The target was a type II toxin-antitoxin system RelE/ParE family toxin from Actinomycetes.

Target sequence: MSRYRVEVTRDALRASAKLDKPVRRRVQAAIDGLGENPRPSGVIALRGLRGAYCLRVGNYRVVYTVDDNRLVVLVVDLGHRREIYRDL

Starting binder sequence: MSTLEKAKALRKTLKKNIRRYGVGGREVDKAWVILIRIAQAIQKAEKGEISEKDLKKAYNIRRKQVKQGIKDLKKEFKEEQARRAKENQ

All structures and outcomes described here were predicted by computation, and none was measured.

The first variant changed the binder's R to M at position 11, I to Q at position 36 and R to Y at position 84. Its binding probably deteriorated sharply, and it could not be placed reliably on the target. In the starting design, R11 in helix 1 lay against target D11, I36 in helix 2 rested on target L49, V63 and V76, and R84 in helix 3 had no lasting partner. A polar amide plausibly suited that hydrophobic patch poorly, but the mutations were not separated. The starting design remained the template.

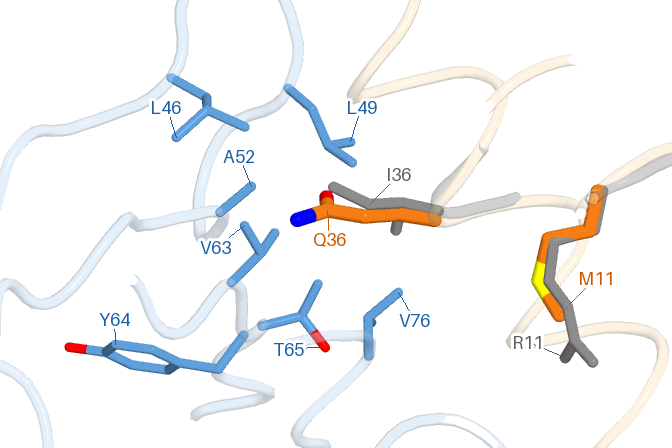
I to Q at position 36 and R to M at position 11, overlaid on the template's pose near target L49, V63 and V76, with old side chains gray, new ones orange and target residues blue. The close-ups each come from a single predicted structure, whose polar contacts are dashed; the description keeps to bonds found in a majority of the models.

R to A at position 20, V to L at position 33 and K to V at position 47 rendered the binder far less potent in the prediction. In helix 2, L33 kept the valine's contact with target G48 and L49, but V47 could not replace the lysine's salt bridge to target E7. The backbone hydrogen bond from position 20, in helix 1, to target R86 also vanished. These polar losses may have outweighed a new salt bridge between binder E49 and target R70.

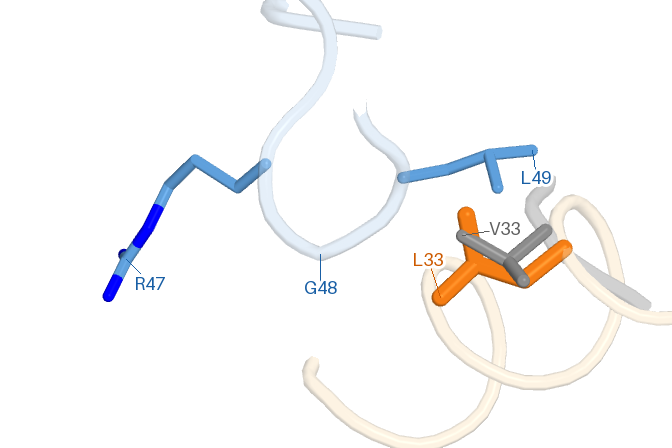
V to L at position 33, beside target R47, G48 and L49.

For R to K at position 19, V to T at position 28 and D to N at position 29, the likely result was a large loss in affinity. No credible complex emerged. In the template, R19 in helix 1 touched target E83, while V28 and D29 in helix 2 met target Y85 through packing and a hydrogen bond, respectively. Each mutation looked conservative, yet the combination was not tolerated.

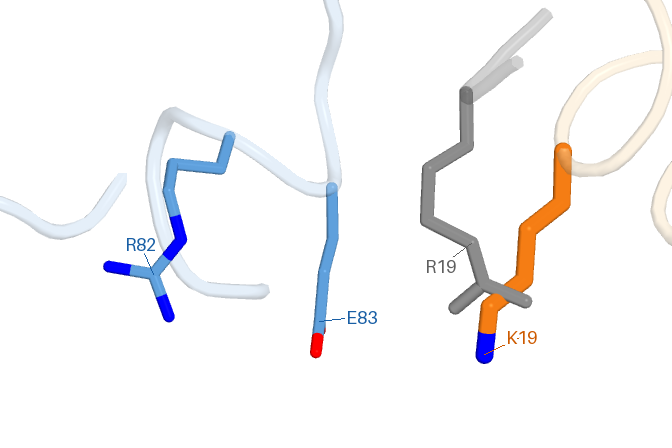
R to K at position 19, with target R82 and E83.

With V to L at position 28 introduced alone, predicted affinity held steady. Leucine lay against target Y85 as valine had, while neighboring binder D29 traded its hydrogen bond to that tyrosine for a salt bridge to target R47. Either aliphatic side chain seemed adequate, and the template was unchanged.

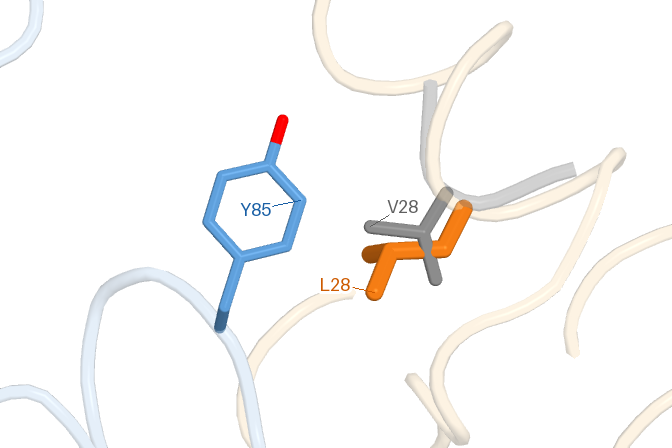
V to L at position 28, next to target Y85.

When helix 2 received V to T at position 28, Q to V at position 40 and Q to S at position 43, the binder was expected to bind worse. T28 lost the contact with target Y85, and the short S43 only grazed target L74, against which glutamine had rested. Position 40 was marginal before and after. Reduced packing was a plausible cause.

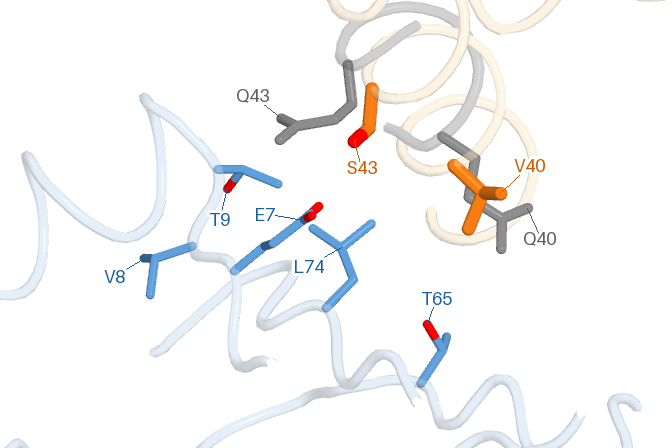
Q to S at position 43 and Q to V at position 40, near target E7, T65 and L74.

For the variant with W to F at position 32, Q to E at position 43 and I to E at position 61, binding probably deteriorated greatly. W32, in helix 2, had covered target V63, D77 and I84, whereas phenylalanine met target L46, R61 and V63 in a shifted pose. E43 scarcely reached target L74 and may have been repelled by nearby target E7. Position 61, in helix 3, had no stable contact in either form.

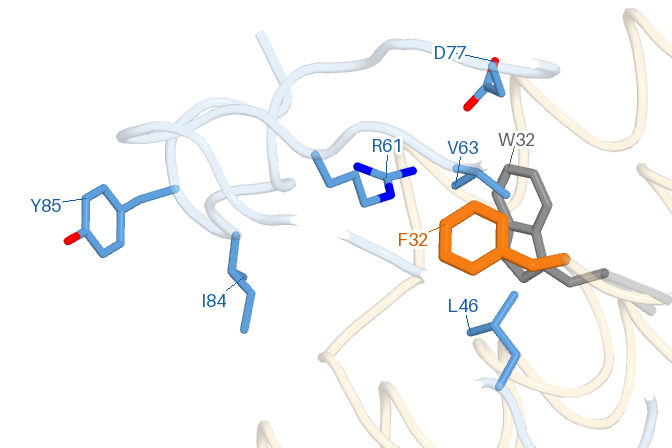
W to F at position 32, among target L46, R61, V63, D77 and I84.

L to H at position 35, Q to R at position 43 and F to D at position 77 rendered the binder more potent in the prediction. In helix 2, leucine had only brushed target D77, but histidine lay against it and formed a hydrogen bond. R43 retained the packing against target L74 and added a salt bridge to target E7. In helix 3, binder F77 had leaned on target R86, and its replacement paired with target R82.

The pose shifted, giving up the contacts of binder V28 and D29 with target Y85, while binder R11 gained a salt bridge to target D77 and binder K15 bonded to the backbone of target L78. Better polar complementarity probably helped, although no single mutation could take the credit. This variant became the template.

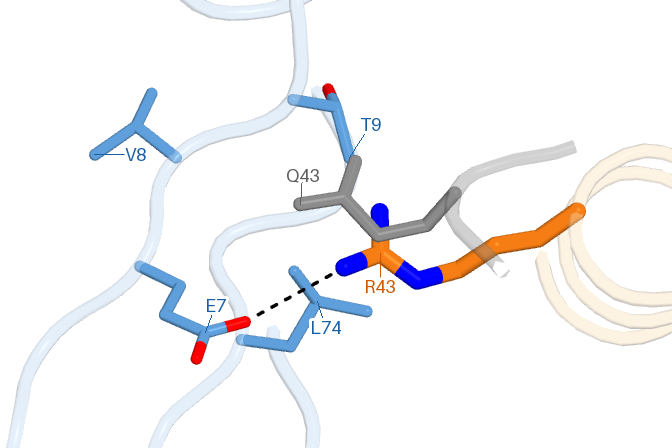
Q to R at position 43, with target E7, T9 and L74.

For R to E at position 19, the likely result was a gain in affinity. In the new template, the arginine merely rested against target H80, whereas glutamate formed a hydrogen bond to that residue's backbone. A carboxylate is a good acceptor for a backbone amide, which may explain the benefit. The mutation was carried into the template.

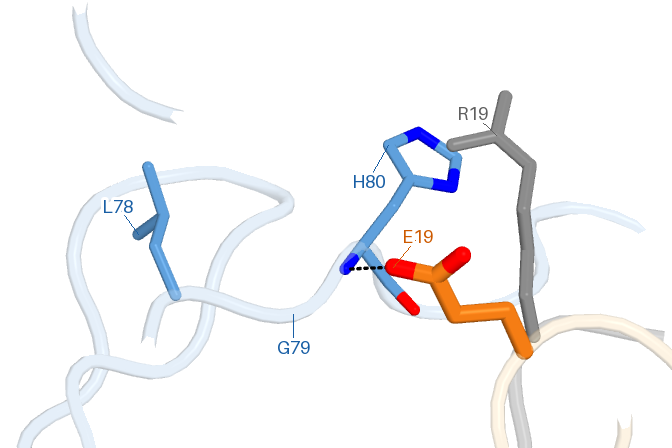
R to E at position 19, beside target L78, G79 and H80.

With D to L at position 77 introduced, computed affinity held steady. The salt bridge to target R82 gave way to packing against target R82 and I84, and binder Y21 lost its backbone hydrogen bond to that arginine. Nonpolar contact apparently compensated, suggesting that this salt bridge was not essential. The template kept its aspartate.

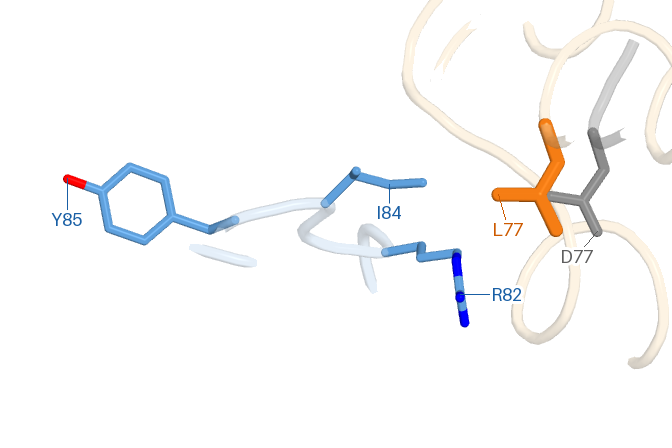
D to L at position 77, near target R82, I84 and Y85.

When I to W at position 36 was made, the binder was expected to bind far worse. Isoleucine had sat against target L49 and V76. Tryptophan instead met target L46, L49 and the backbone of R47, with the binder in a different pose. The indole was presumably too bulky for the original arrangement.

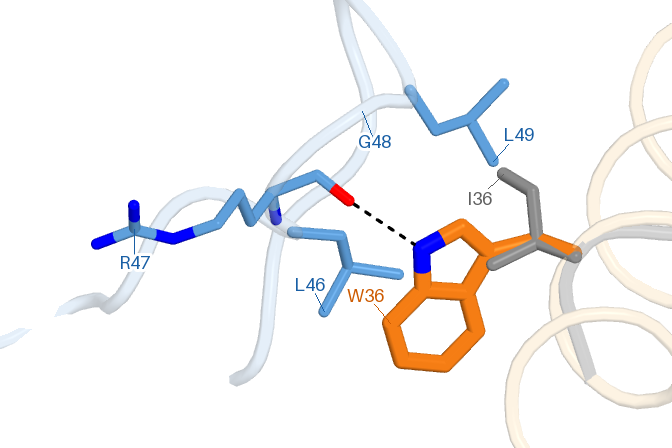
I to W at position 36, with the old binder overlaid on the new pose, near target L46, R47, G48 and L49.

For the variant with K to I at position 15, Q to E at position 81 and R to N at position 84, binding probably deteriorated severely. K15, in helix 1, had formed a salt bridge to target D77 and a hydrogen bond to the backbone of target L78, and isoleucine could supply neither. In helix 3, Q81 and R84 had both packed and hydrogen-bonded with target Y85, but their replacements made no lasting contact. The pose shifted, and the damage could have come from either helix.

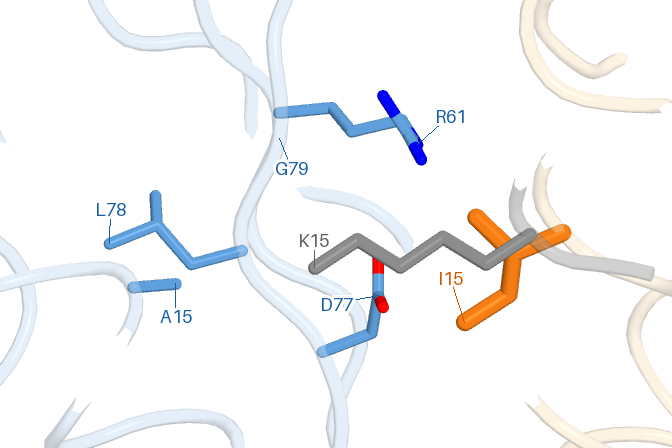
K to I at position 15, with target R61, D77 and L78.

G to Q at position 22, R to F at position 37 and R to E at position 84 rendered the binder much less potent in the prediction, leaving no dependable model of the complex. G22, in a loop, had only skimmed target R82. R37, in helix 2, had lain along target L49 and bonded to the backbone of target G48, while R84 had held target Y85. Losing the arginines' hydrogen bonds was one possible cause, and restricting the loop was another.

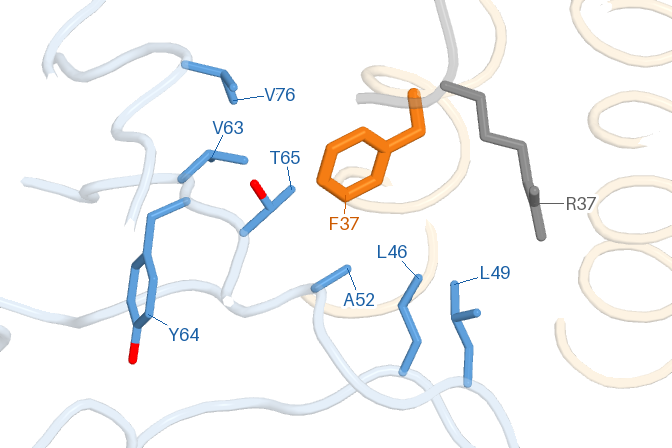
R to F at position 37, near target L46, L49 and A52.

For E to N at position 19, G to Y at position 24 and D to V at position 29, the likely result was a steep loss in affinity. The binder's placement became uncertain. The mutations removed the carboxylate that bonded to target H80, put a large ring on a loop position close to target R61, and replaced an aspartate resting on target L46. Their separate effects were unknown.

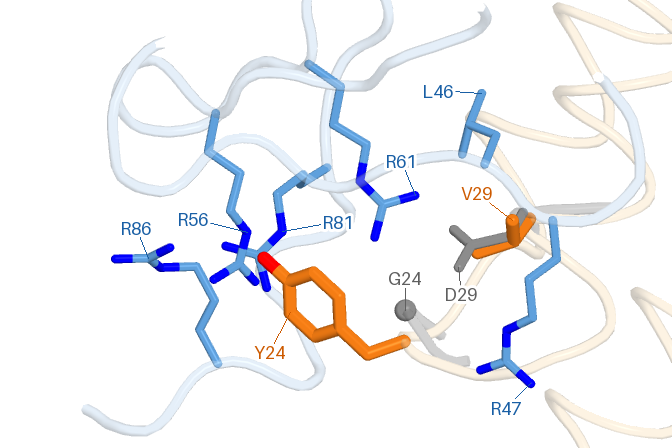
D to V at position 29 and G to Y at position 24, overlaid on the template's pose near target L46, R47, R56 and R61.

With D to N at position 29 introduced alone, predicted affinity fell sharply, and no reliable pose was found. The aspartate's contact with target L46 did not explain this, since asparagine is nearly the same size. The negative charge may have mattered near the target's arginines, as this aspartate had paired with target R47 in some earlier variants.

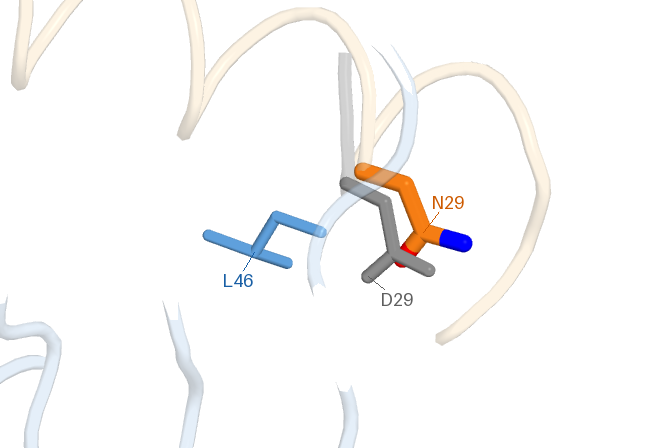
D to N at position 29, overlaid on the template's pose beside target L46.

When R to W at position 37 was made, the binder was expected to bind much worse, and it lacked a convincing position on the target. Arginine had offered a flexible stem to target L49 and a hydrogen bond to the backbone of target G48. A rigid ring probably could not do both, consistent with the earlier variant carrying phenylalanine here.

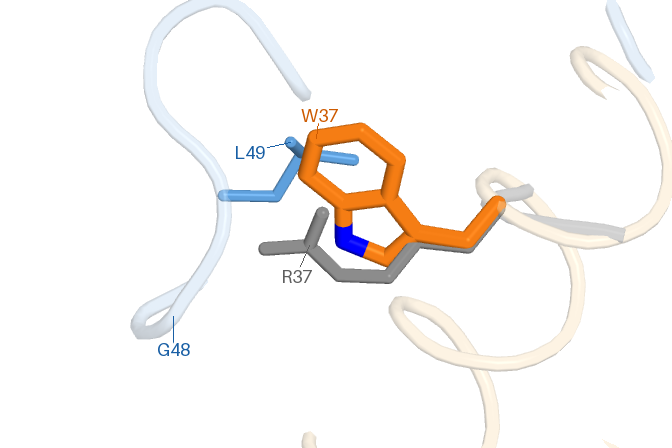
R to W at position 37, overlaid on the template's pose beside target G48 and L49.

For the variant with W to D at position 32, binding probably deteriorated drastically, and the complex could not be modelled with confidence. Tryptophan had covered target V63 and G79. Aspartate offered little nonpolar surface and would have brought a negative charge close to target D77.

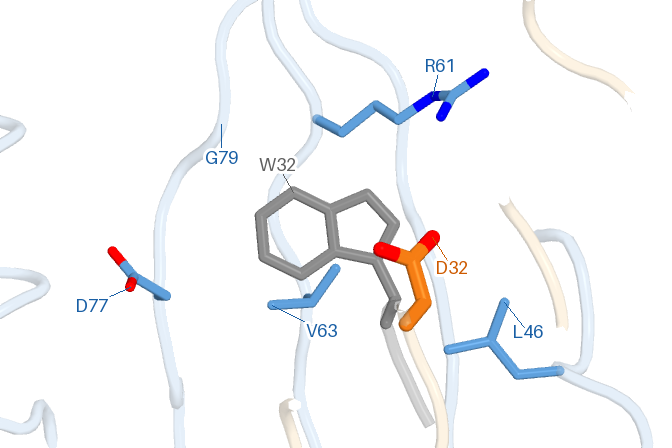
W to D at position 32, overlaid on the template's pose near target V63, D77 and G79.

I to A at position 36 rendered the binder less potent in the prediction, though the loss was milder than with tryptophan. Alanine no longer pressed against target L49 and V76, making only glancing contacts around target V63 and V76. The pose shifted, and binder K15 and E19 lost their hydrogen bonds to the target's backbone. A methyl group seemed too small to keep the helix seated.

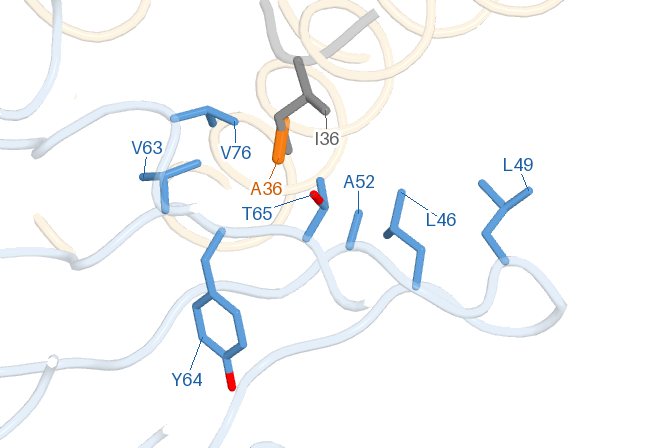
I to A at position 36, among target L49, A52, V63, T65 and V76.

For W to F at position 32, I to Y at position 36 and R to K at position 84, the likely result was a large loss in affinity. The binder adopted another pose. F32 left target V63 and G79 for T65, Y36 reached target V63, V76, D77 and L88, and K84 lost the arginine's hold on target Y85. Even with a new hydrogen bond from Y36 to target D77, the rearranged interface apparently fitted less well.

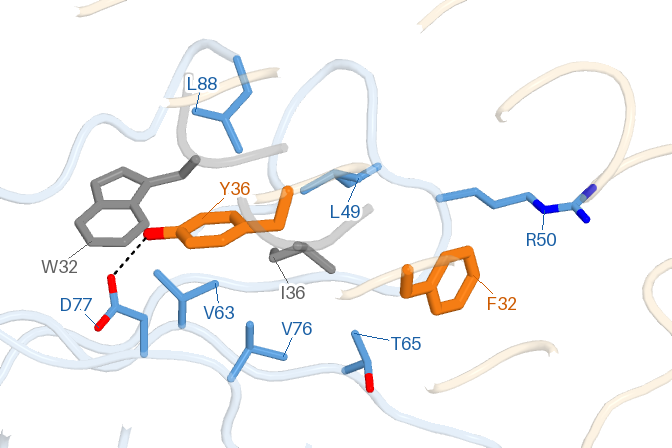
I to Y at position 36 and W to F at position 32, near target V63, T65, V76, D77 and L88.

With W to F at position 32 introduced alone, computed affinity fell steeply. Phenylalanine kept contact with target V63 but touched R61 in place of G79, and binder Y21 lost its backbone hydrogen bond to target R82. Together with the aspartate variant, this suggested that the site needed the indole's full breadth, which a smaller aromatic ring could not provide.

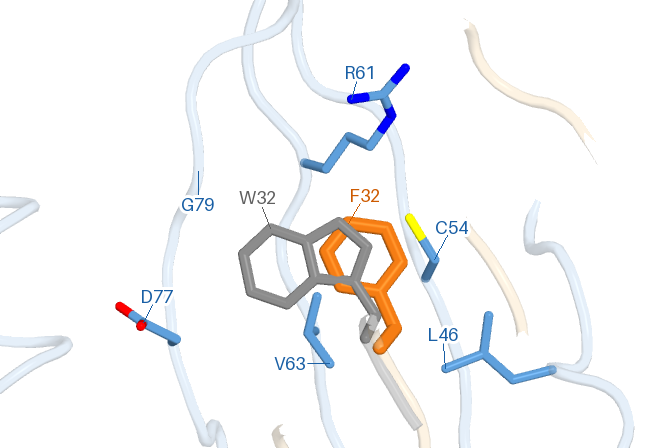
W to F at position 32, with target R61, V63 and G79.

The best design overall carried R to E at position 19, L to H at position 35, Q to R at position 43 and F to D at position 77. It was predicted to bind better than the starting design, with a confidently modelled interface.

Final binder sequence: MSTLEKAKALRKTLKKNIERYGVGGREVDKAWVIHIRIAQAIRKAEKGEISEKDLKKAYNIRRKQVKQGIKDLKKEDKEEQARRAKENQ

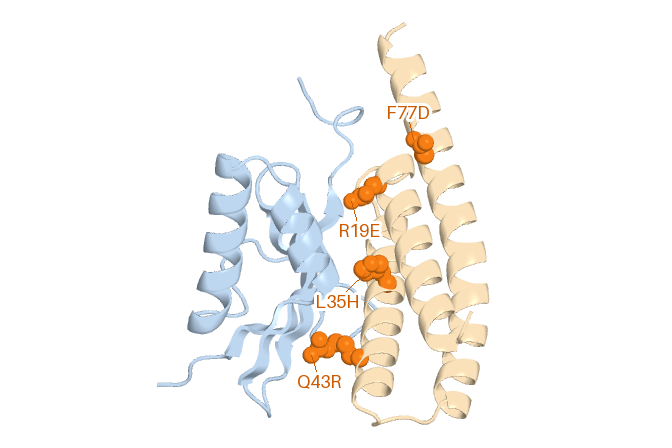
The final complex, with the target pale blue, the binder pale orange and side chains that differ from the start shown as orange spheres.

The predictions favored a closely fitted hydrophobic center on the binder's helix 2, with tryptophan at position 32 over target V63 and G79, and a medium-sized aliphatic residue at position 36 against target L49 and V76. Beside it, they favored aspartate at position 29 and arginine at position 37, and in helix 1, glutamate at position 19 for the backbone of target H80.

Other preferences rested on combined mutations and were less certain: binder R11, K15 and H35 around target D77, binder R43 opposite target E7, and binder Q81 and R84 against target Y85. Binder position 77 accepted either aspartate or leucine. The changes to avoid were shrinking position 32, making position 36 much larger or smaller, neutralizing position 29 and placing an aromatic ring at position 37.